A tyrosine on one of the strands of the target, a DUF5991 domain-containing protein from Acinetobacter, presented its ring to the binder in a site that also held small polar residues, glutamates and an isoleucine. The starting design, an 88-residue minibinder, met this surface with its third and fourth helices.

Target sequence: MQAKNSSWYGNYSYYTSEELGTGNIATKEINLLLTSKKCQFSIAGFQVDNNYNCKAIESKKWLYIKDVKSGKLLGKIEFRKNKYYIYSDDVLDLNKNILYKNKL

Starting binder sequence: MLEELEKYLKEFEELEKNVKNLKDRDKAAKVAEKFIKVAMKDPRLKKHKRKYELALKQLKKAKTPKDIKDSARSVRILFRAGIHEIKN

In silico complex, binder last:
Amino acid sequence: MQAKNSSWYGNYSYYTSEELGTGNIATKEINLLLTSKKCQFSIAGFQVDNNYNCKAIESKKWLYIKDVKSGKLLGKIEFRKNKYYIYSDDVLDLNKNILYKNKL
Amino acid sequence: MLEELEKYLKEFEELEKNVKNLKDRDKAAKVAEKFIKVAMKDPRLKKHKRKYELALKQLKKAKTPKDIKDSARSVRILFRAGIHEIKN
């Protein structure tokens, strides 16, 4: 893991939901747990339940989250104005991409 | 109230892990009903009433193991989102 003694450590959550026209609801949850020893990234929701061991790479205001197995970029997190924002293929509305951070 | 919501969420999550059949589904749905009843007492969560009710209905009519698991996951996500909303 590239980030040592990082201010990025924490447990991050993103939630969204949408009512479908059939009266069903589509949900999505993205979680990141980042500590000095672990990086775990998960996407759960409508017909999706994926879990990854990850590697976090800090660069200025950005944190890049990559799948350890494949090297695929799972997403990136921006820290600006004391808030965290998630950018990922699973986050389509960039006006609603606030990522909540809880300390460990 | 937050403690009560967290207890029901934890109970729901335990049932979700082992959900395989209609009996498991029905037990999970009953816990979800308890969560929703408490949640409707908080104005920050009242606005989500329709989403909670749709997710519960989706769970109650799920028949296959896959549909039960998928619908229970959606309920869990909504409940987690609600608790996170009150904490922040």

Each candidate was made from the best design so far, called the template, and compared with it. All structures and outcomes were computed, with each model judged at its interface, and none was measured.

## Candidate 1: R80Y/K87Y

Edited by R80Y/K87Y in helix 4, the binder was predicted to bind the target more strongly. Arg80 had rested against target Tyr15 and formed a salt bridge with target Glu29, and Tyr80 kept only the Tyr15 contact. Lys87 had lacked a steady partner, whereas Tyr87 lay against target Tyr100. Binder Ile77 also reached Tyr15, while binder Asp70 and Arg73 lost contacts. Aromatic packing plausibly outweighed the losses, though this candidate could not separate the two substitutions. It became the template.

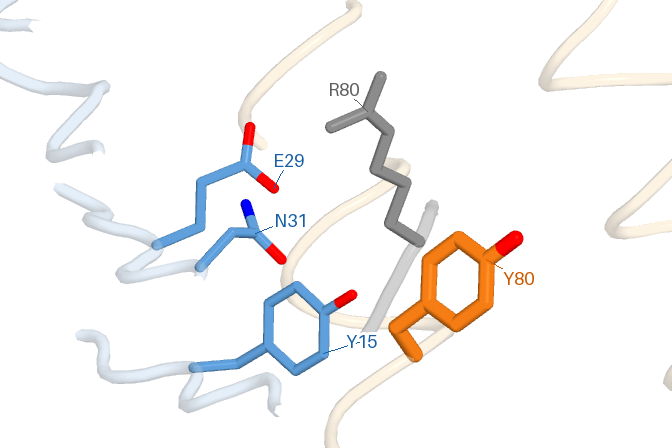
R80Y beside target Tyr15, Glu29 and Asn31, with the old side chain in gray, the new one in orange and target residues in blue. Only one of the repeated predictions is pictured each time, with dashes for its possible hydrogen bonds; only those that persist from model to model count as bonds in the text.

## Candidate 2: K51S/A81Y

When K51S/A81Y was applied, modelled contact with the target weakened greatly. In helix 3, Ser51 lost the hydrogen bond that Lys51 had made to target Ser17 and only grazed target Ile25. In helix 4, Tyr81 hydrogen-bonded to target Ser13 and lay against target Tyr15 and Tyr100. However, the binder shifted, and its Tyr80 and His84 left Tyr15. The shortened side chain, the bulky ring or both may have displaced it.

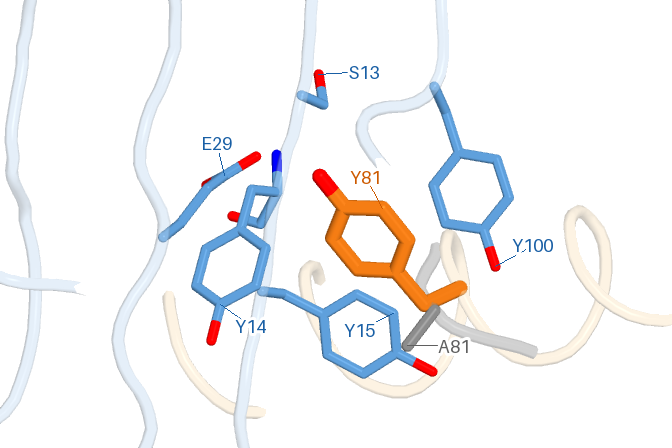
A81Y with target Ser13, Tyr15, Glu29 and Tyr100.

## Candidate 3: I77T

Once the binder took on I77T, its predicted engagement with the target was impaired. Ile77, in helix 4, had spanned target Tyr15, Thr27, Lys28 and Glu29, but threonine reached only Tyr15 and Thr27. The smaller, more polar side chain probably covered too little of this patch.

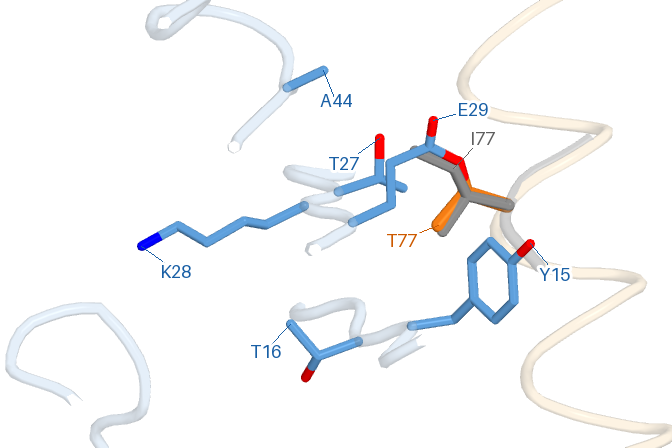
I77T with target Tyr15, Thr27, Lys28 and Glu29.

## Candidate 4: R76Q/I77L

With R76Q/I77L, the binder was expected to bind far less strongly, and it could not be placed reliably on the target. Glutamine lacked the charge behind the salt bridge from binder Arg76 to target Glu29, and leucine changed the branching of the well-packed Ile77. Either change could have contributed.

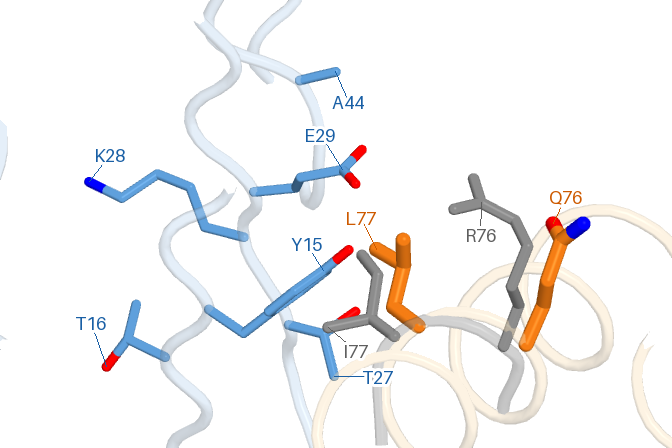
R76Q/I77L with target Tyr15, Thr27, Lys28 and Glu29.

## Candidate 5: Y80R

Applying the reversion Y80R weakened predicted binding. Arg80 lay against target Tyr15, hydrogen-bonded to it and regained the salt bridge with target Glu29. Binder Arg73 and Leu78 also gained contacts, but binder Ile77 left Tyr15. Tyrosine thus outperformed arginine despite fewer polar links, possibly because its ring suited the target's ring better. Tyr80 was retained.

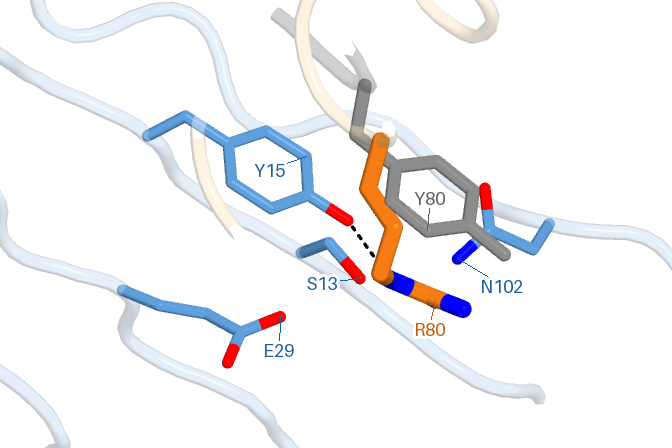
Y80R with target Ser13, Tyr15, Glu29 and Asn102.

## Candidate 6: R76L

On taking R76L, the binder engaged the target less well in the model. Leu76 found no steady partner in place of the salt bridge to target Glu29, and binder Ile77 lost touch with target Lys28. Binder Arg73 paired with Glu29 instead, but this apparently did not replace a positive charge at position 76.

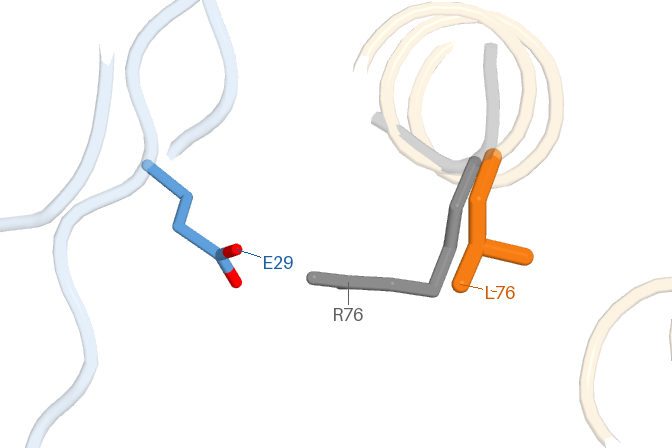
R76L with target Glu29.

## Candidate 7: Y80H

Edited by Y80H, the binder was predicted to bind less strongly. Histidine kept the contact with target Tyr15 and added a hydrogen bond to target Glu29. Binder Arg73 and Leu78 gained contacts, while Ile77 left Tyr15 and Leu54 left target Gly23. As with arginine, a polar link to Glu29 did not seem to make up for the larger tyrosine ring.

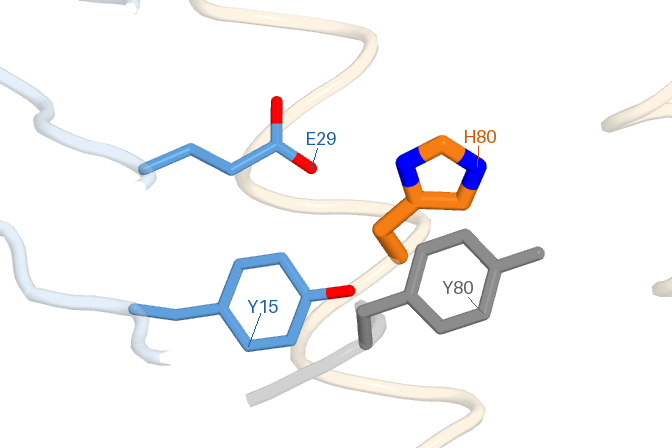
Y80H with target Tyr15 and Glu29.

## Candidate 8: K51F/S74T

When K51F/S74T was applied, predicted binding fell sharply and no dependable arrangement of the complex emerged. Phenylalanine could not supply the hydrogen bond from binder Lys51 to target Ser17. Threonine kept a hydroxyl but added a methyl group where binder Ser74, in helix 4, had hydrogen-bonded closely to target Thr27. A lost bond, crowding or both may have been responsible.

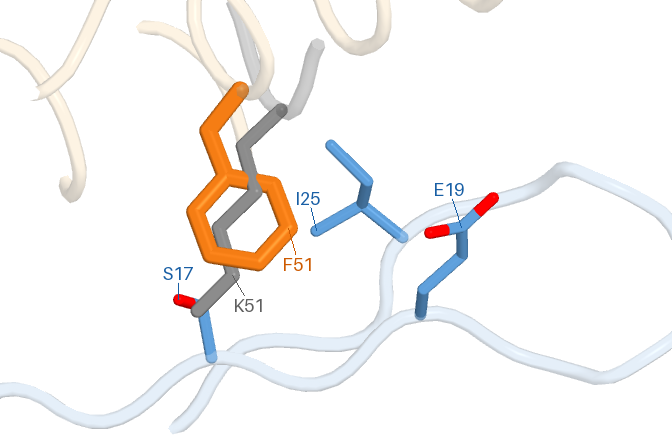
K51F with target Ser17, Glu19 and Ile25.

## Candidate 9: A81E

Once the binder took on A81E, its predicted engagement was enhanced. Ala81 had only brushed target Tyr15. Glutamate extended along target Tyr15, Thr16 and Ser17, hydrogen-bonded to the side chain and backbone of Ser17, and formed a salt bridge with target Lys96. Binder Lys51 also gained a bond to the Ser17 backbone. The carboxylate appeared to reach polar groups that alanine had left unused, and this candidate became the template.

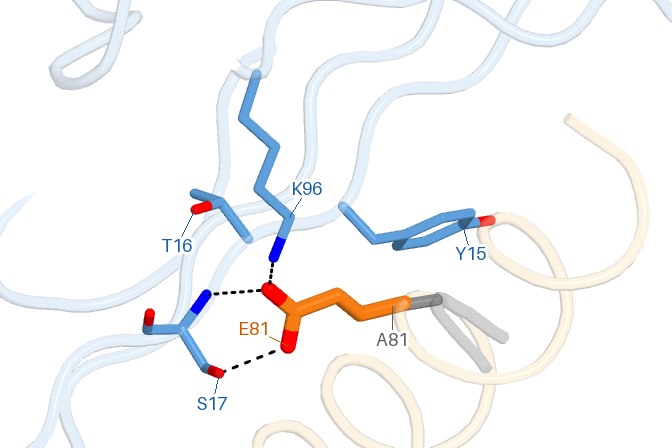
A81E with target Tyr15, Thr16, Ser17 and Lys96.

## Candidate 10: R73I

With R73I, the binder was expected to bind less strongly. Arg73, in helix 4, had made only glancing contact with target Glu29, Ala44, Gly45 and Asp49, and isoleucine made no steady contact. Such light contacts explained little, although a positive charge near these acidic residues may have helped at a distance.

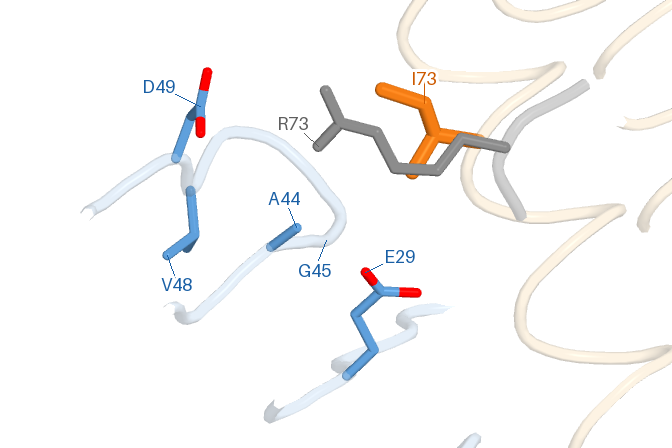
R73I with target Glu29, Ala44, Gly45 and Asp49.

## Candidate 11: Y80R

Applying Y80R to the template that now carried Glu81 weakened modelled binding. Arg80 again touched target Tyr15 and paired with target Glu29, and binder Arg73 gained contacts at target Ala44 and Gly45. Binder Tyr87 lost target Tyr100, which binder Asn88 met instead after giving up its backbone bond to target Lys83. The preference for Tyr80 therefore held in both backgrounds.

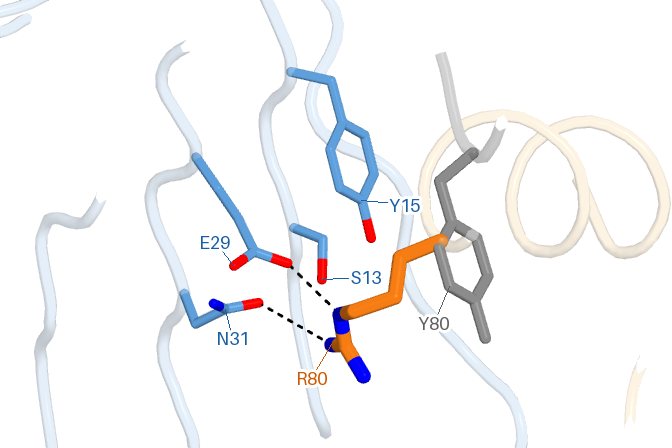
Y80R with target Ser13, Tyr15, Glu29 and Asn31.

## Candidate 12: R76Y

On taking R76Y, the binder was predicted to engage the target far less well, and its placement became uncertain. The substitution removed the salt bridge to target Glu29, as leucine had. The larger penalty suggested that a bulky, rigid ring also fitted poorly here, though no reliable structure could confirm this.

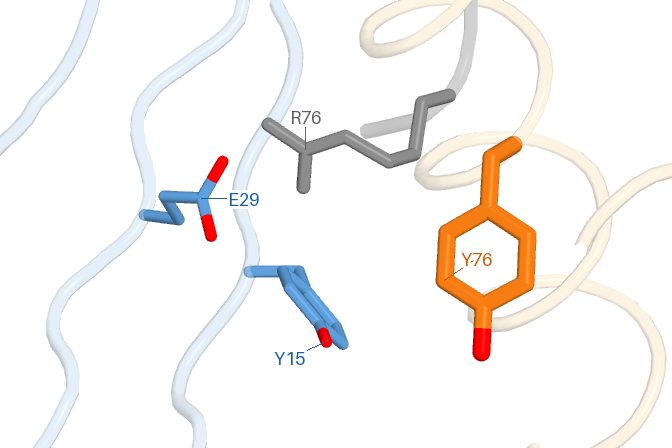
R76Y with target Tyr15 and Glu29.

## Candidate 13: E81M

Edited by E81M, the binder was predicted to bind less strongly. Methionine still lay along target Tyr15, Thr16 and Ser17, but the hydrogen bonds to Ser17 and the salt bridge to target Lys96 disappeared. Binder Lys51, Tyr87 and Asn88 also lost contacts, while Arg73 gained some. Since methionine covered the same stretch of strand, the advantage of glutamate probably lay in its carboxylate.

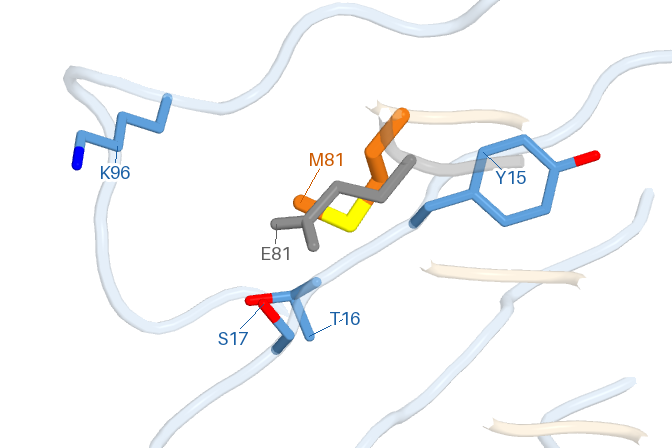
E81M with target Tyr15, Thr16, Ser17 and Lys96.

## Candidate 14: R73K/L78Q

When R73K/L78Q was applied, modelled contact with the target weakened. Lys73 kept the positive charge but remained peripheral, skimming target Ala44, Gly45 and Val48. Gln78, in helix 4, settled against target Ser17 and Ile25, where Leu78 had only grazed Ser17. Meanwhile, binder Ser74 lost its hydrogen bond and packing with target Thr27. That loss may have outweighed the gains, but it could not be assigned to either substitution.

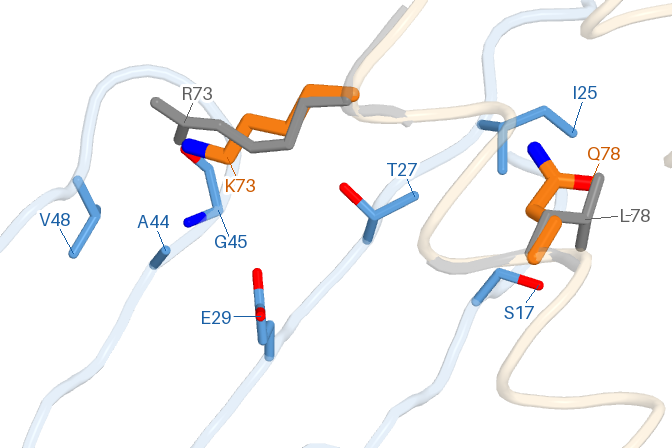
R73K/L78Q with target Ser17, Ile25, Thr27, Ala44, Gly45 and Val48.

## Candidate 15: Y80L/E81F

Once the binder took on Y80L/E81F, its predicted engagement was severely impaired. Leu80 still touched target Tyr15, and Phe81 met target Tyr15 and Tyr100, but the polar links from Glu81 to target Ser17 and Lys96 were gone. Binder His84 gained hydrogen bonds, while Lys51, Leu54 and Tyr87 lost contacts. Losing the ring at position 80 and the carboxylate at 81 had each been unfavorable alone, so both probably contributed.

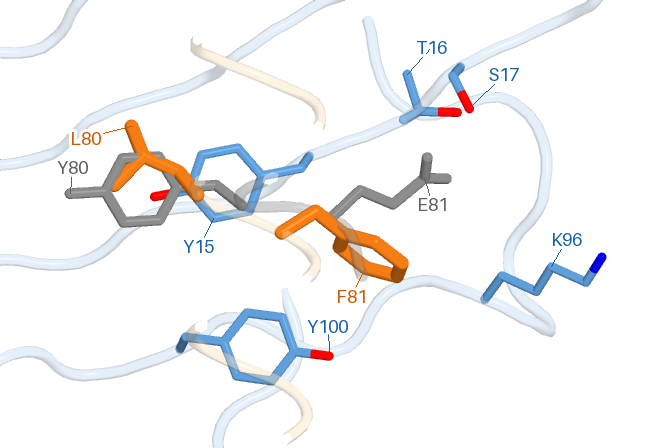
Y80L/E81F with target Tyr15, Ser17, Lys96 and Tyr100.

## Candidate 16: K51R/I77V

With K51R/I77V, the binder was expected to bind less strongly. Arg51 reproduced the bonds of lysine to target Ser17 and its contact with target Ile25, which binder Gln58 now touched as well. Val77 kept target Tyr15, Thr27 and Glu29 but fell short of Lys28. The smaller residue at position 77 was the likelier cause, in line with I77T, although neither substitution was tested alone.

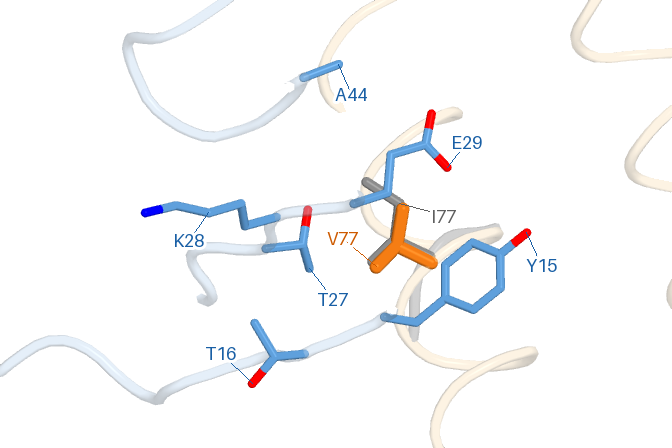
I77V with target Tyr15, Thr27, Lys28 and Glu29.

## Candidate 17: L54Y

Applying L54Y strengthened predicted binding. Leu54, in helix 3, had rested against target Glu19, Gly23 and Ile25. Tyrosine kept Ile25 and traded the others for packing and a hydrogen bond with target Asn24. Binder Leu78 gained contact with target Thr27, while Lys51 lost its bond to the target Ser17 backbone. A ring bearing a hydroxyl seemed to suit this partly nonpolar, partly polar patch, and the candidate became the template.

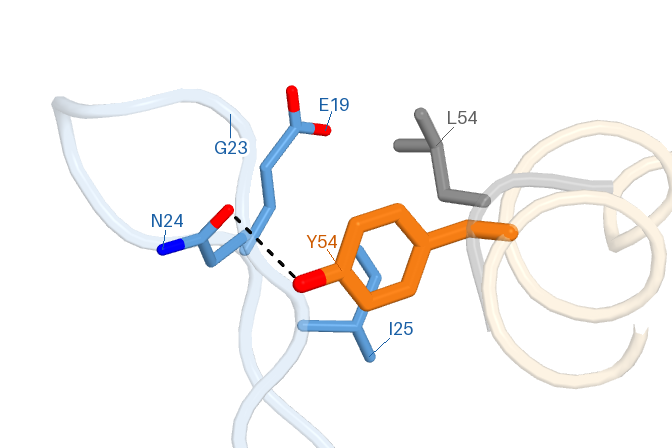
L54Y with target Glu19, Gly23, Asn24 and Ile25.

## Candidate 18: R50A/K51D

On taking R50A/K51D, the binder was predicted to engage the target much more weakly, with no trustworthy docked position. Arg50, in helix 3, had formed a salt bridge with target Glu19 and a hydrogen bond to the backbone of target Gly23, while Lys51 had contacted target Ser17 and Ile25. The pair removed both positive charges and placed a negative one near Glu19, which could have been repulsive.

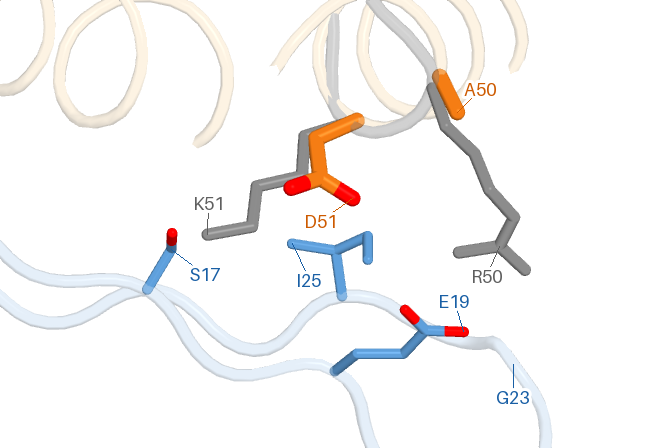
R50A/K51D, laid onto the pose of the earlier design, with target Ser17, Glu19, Gly23 and Ile25.

## Candidate 19: R50Y

Edited by R50Y, the binder was predicted to bind about as strongly as the template. Tyr50 gave up the salt bridge with target Glu19 but kept a hydrogen bond to the target Gly23 backbone and added packing against target Ile25. The exchange appeared roughly even, suggesting that this charge was replaceable. The template kept Arg50.

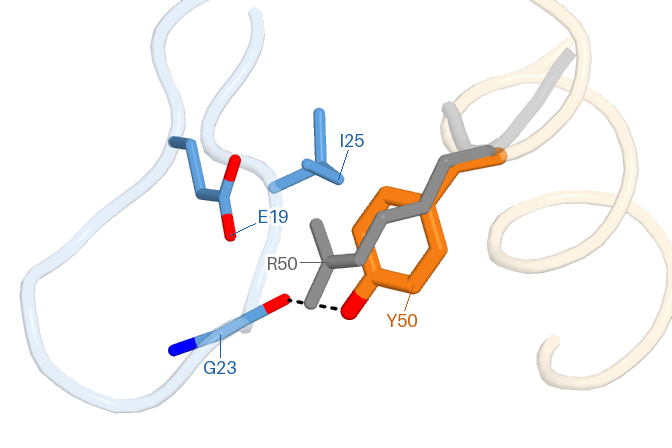
R50Y with target Glu19, Gly23 and Ile25.

## Final design and preferences of the target

The best design was candidate 17, which carried L54Y/R80Y/A81E/K87Y. It was predicted to bind far more strongly than the starting design, and its interface was modelled with confidence.

Final binder sequence: MLEELEKYLKEFEELEKNVKNLKDRDKAAKVAEKFIKVAMKDPRLKKHKRKYEYALKQLKKAKTPKDIKDSARSVRILFYEGIHEIYN

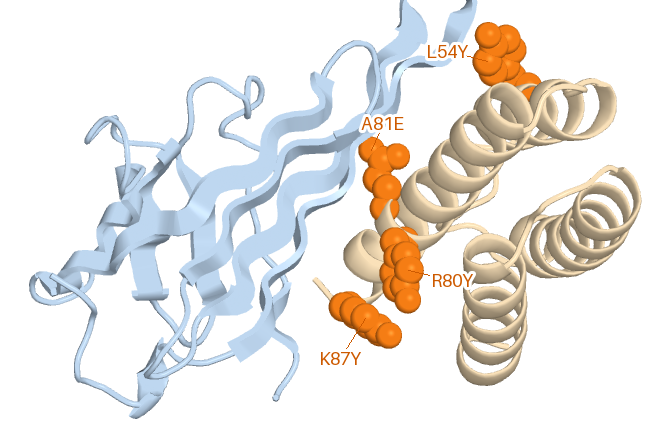
The final complex, with the target in pale blue, the binder in pale orange and side chains that differ from the start as orange spheres.

The predictions favored a fourth helix that surrounded target Tyr15 with binder Ile77, Tyr80, Glu81 and His84. Position 77 did best with isoleucine, position 80 with tyrosine, and position 81 with a carboxylate able to bond to target Ser17. In the final model, binder Glu85 rather than Glu81 paired with target Lys96. Binder Arg76 supplied the salt bridge to target Glu29, and Arg73 was preferred to isoleucine despite its light contacts. Binder Tyr87 against target Tyr100 and Ser74 against target Thr27 completed this face, although neither position was varied alone.

On helix 3, the predictions favored tyrosine at position 54, against target Asn24 and Ile25, and accepted arginine or tyrosine at position 50. They were consistent with a need for a long hydrogen-bond donor at position 51, reaching target Ser17, though that position changed only in pairs.

The changes to avoid, according to the predictions, were uncharged residues at position 76, smaller ones at 77, and giving up Tyr80 for a polar link to target Glu29. Methionine at position 81 was also disfavored, and both candidates with an aromatic ring there fared much worse, each alongside another substitution. Added contacts often accompanied weaker predicted binding, especially when established ones were lost elsewhere.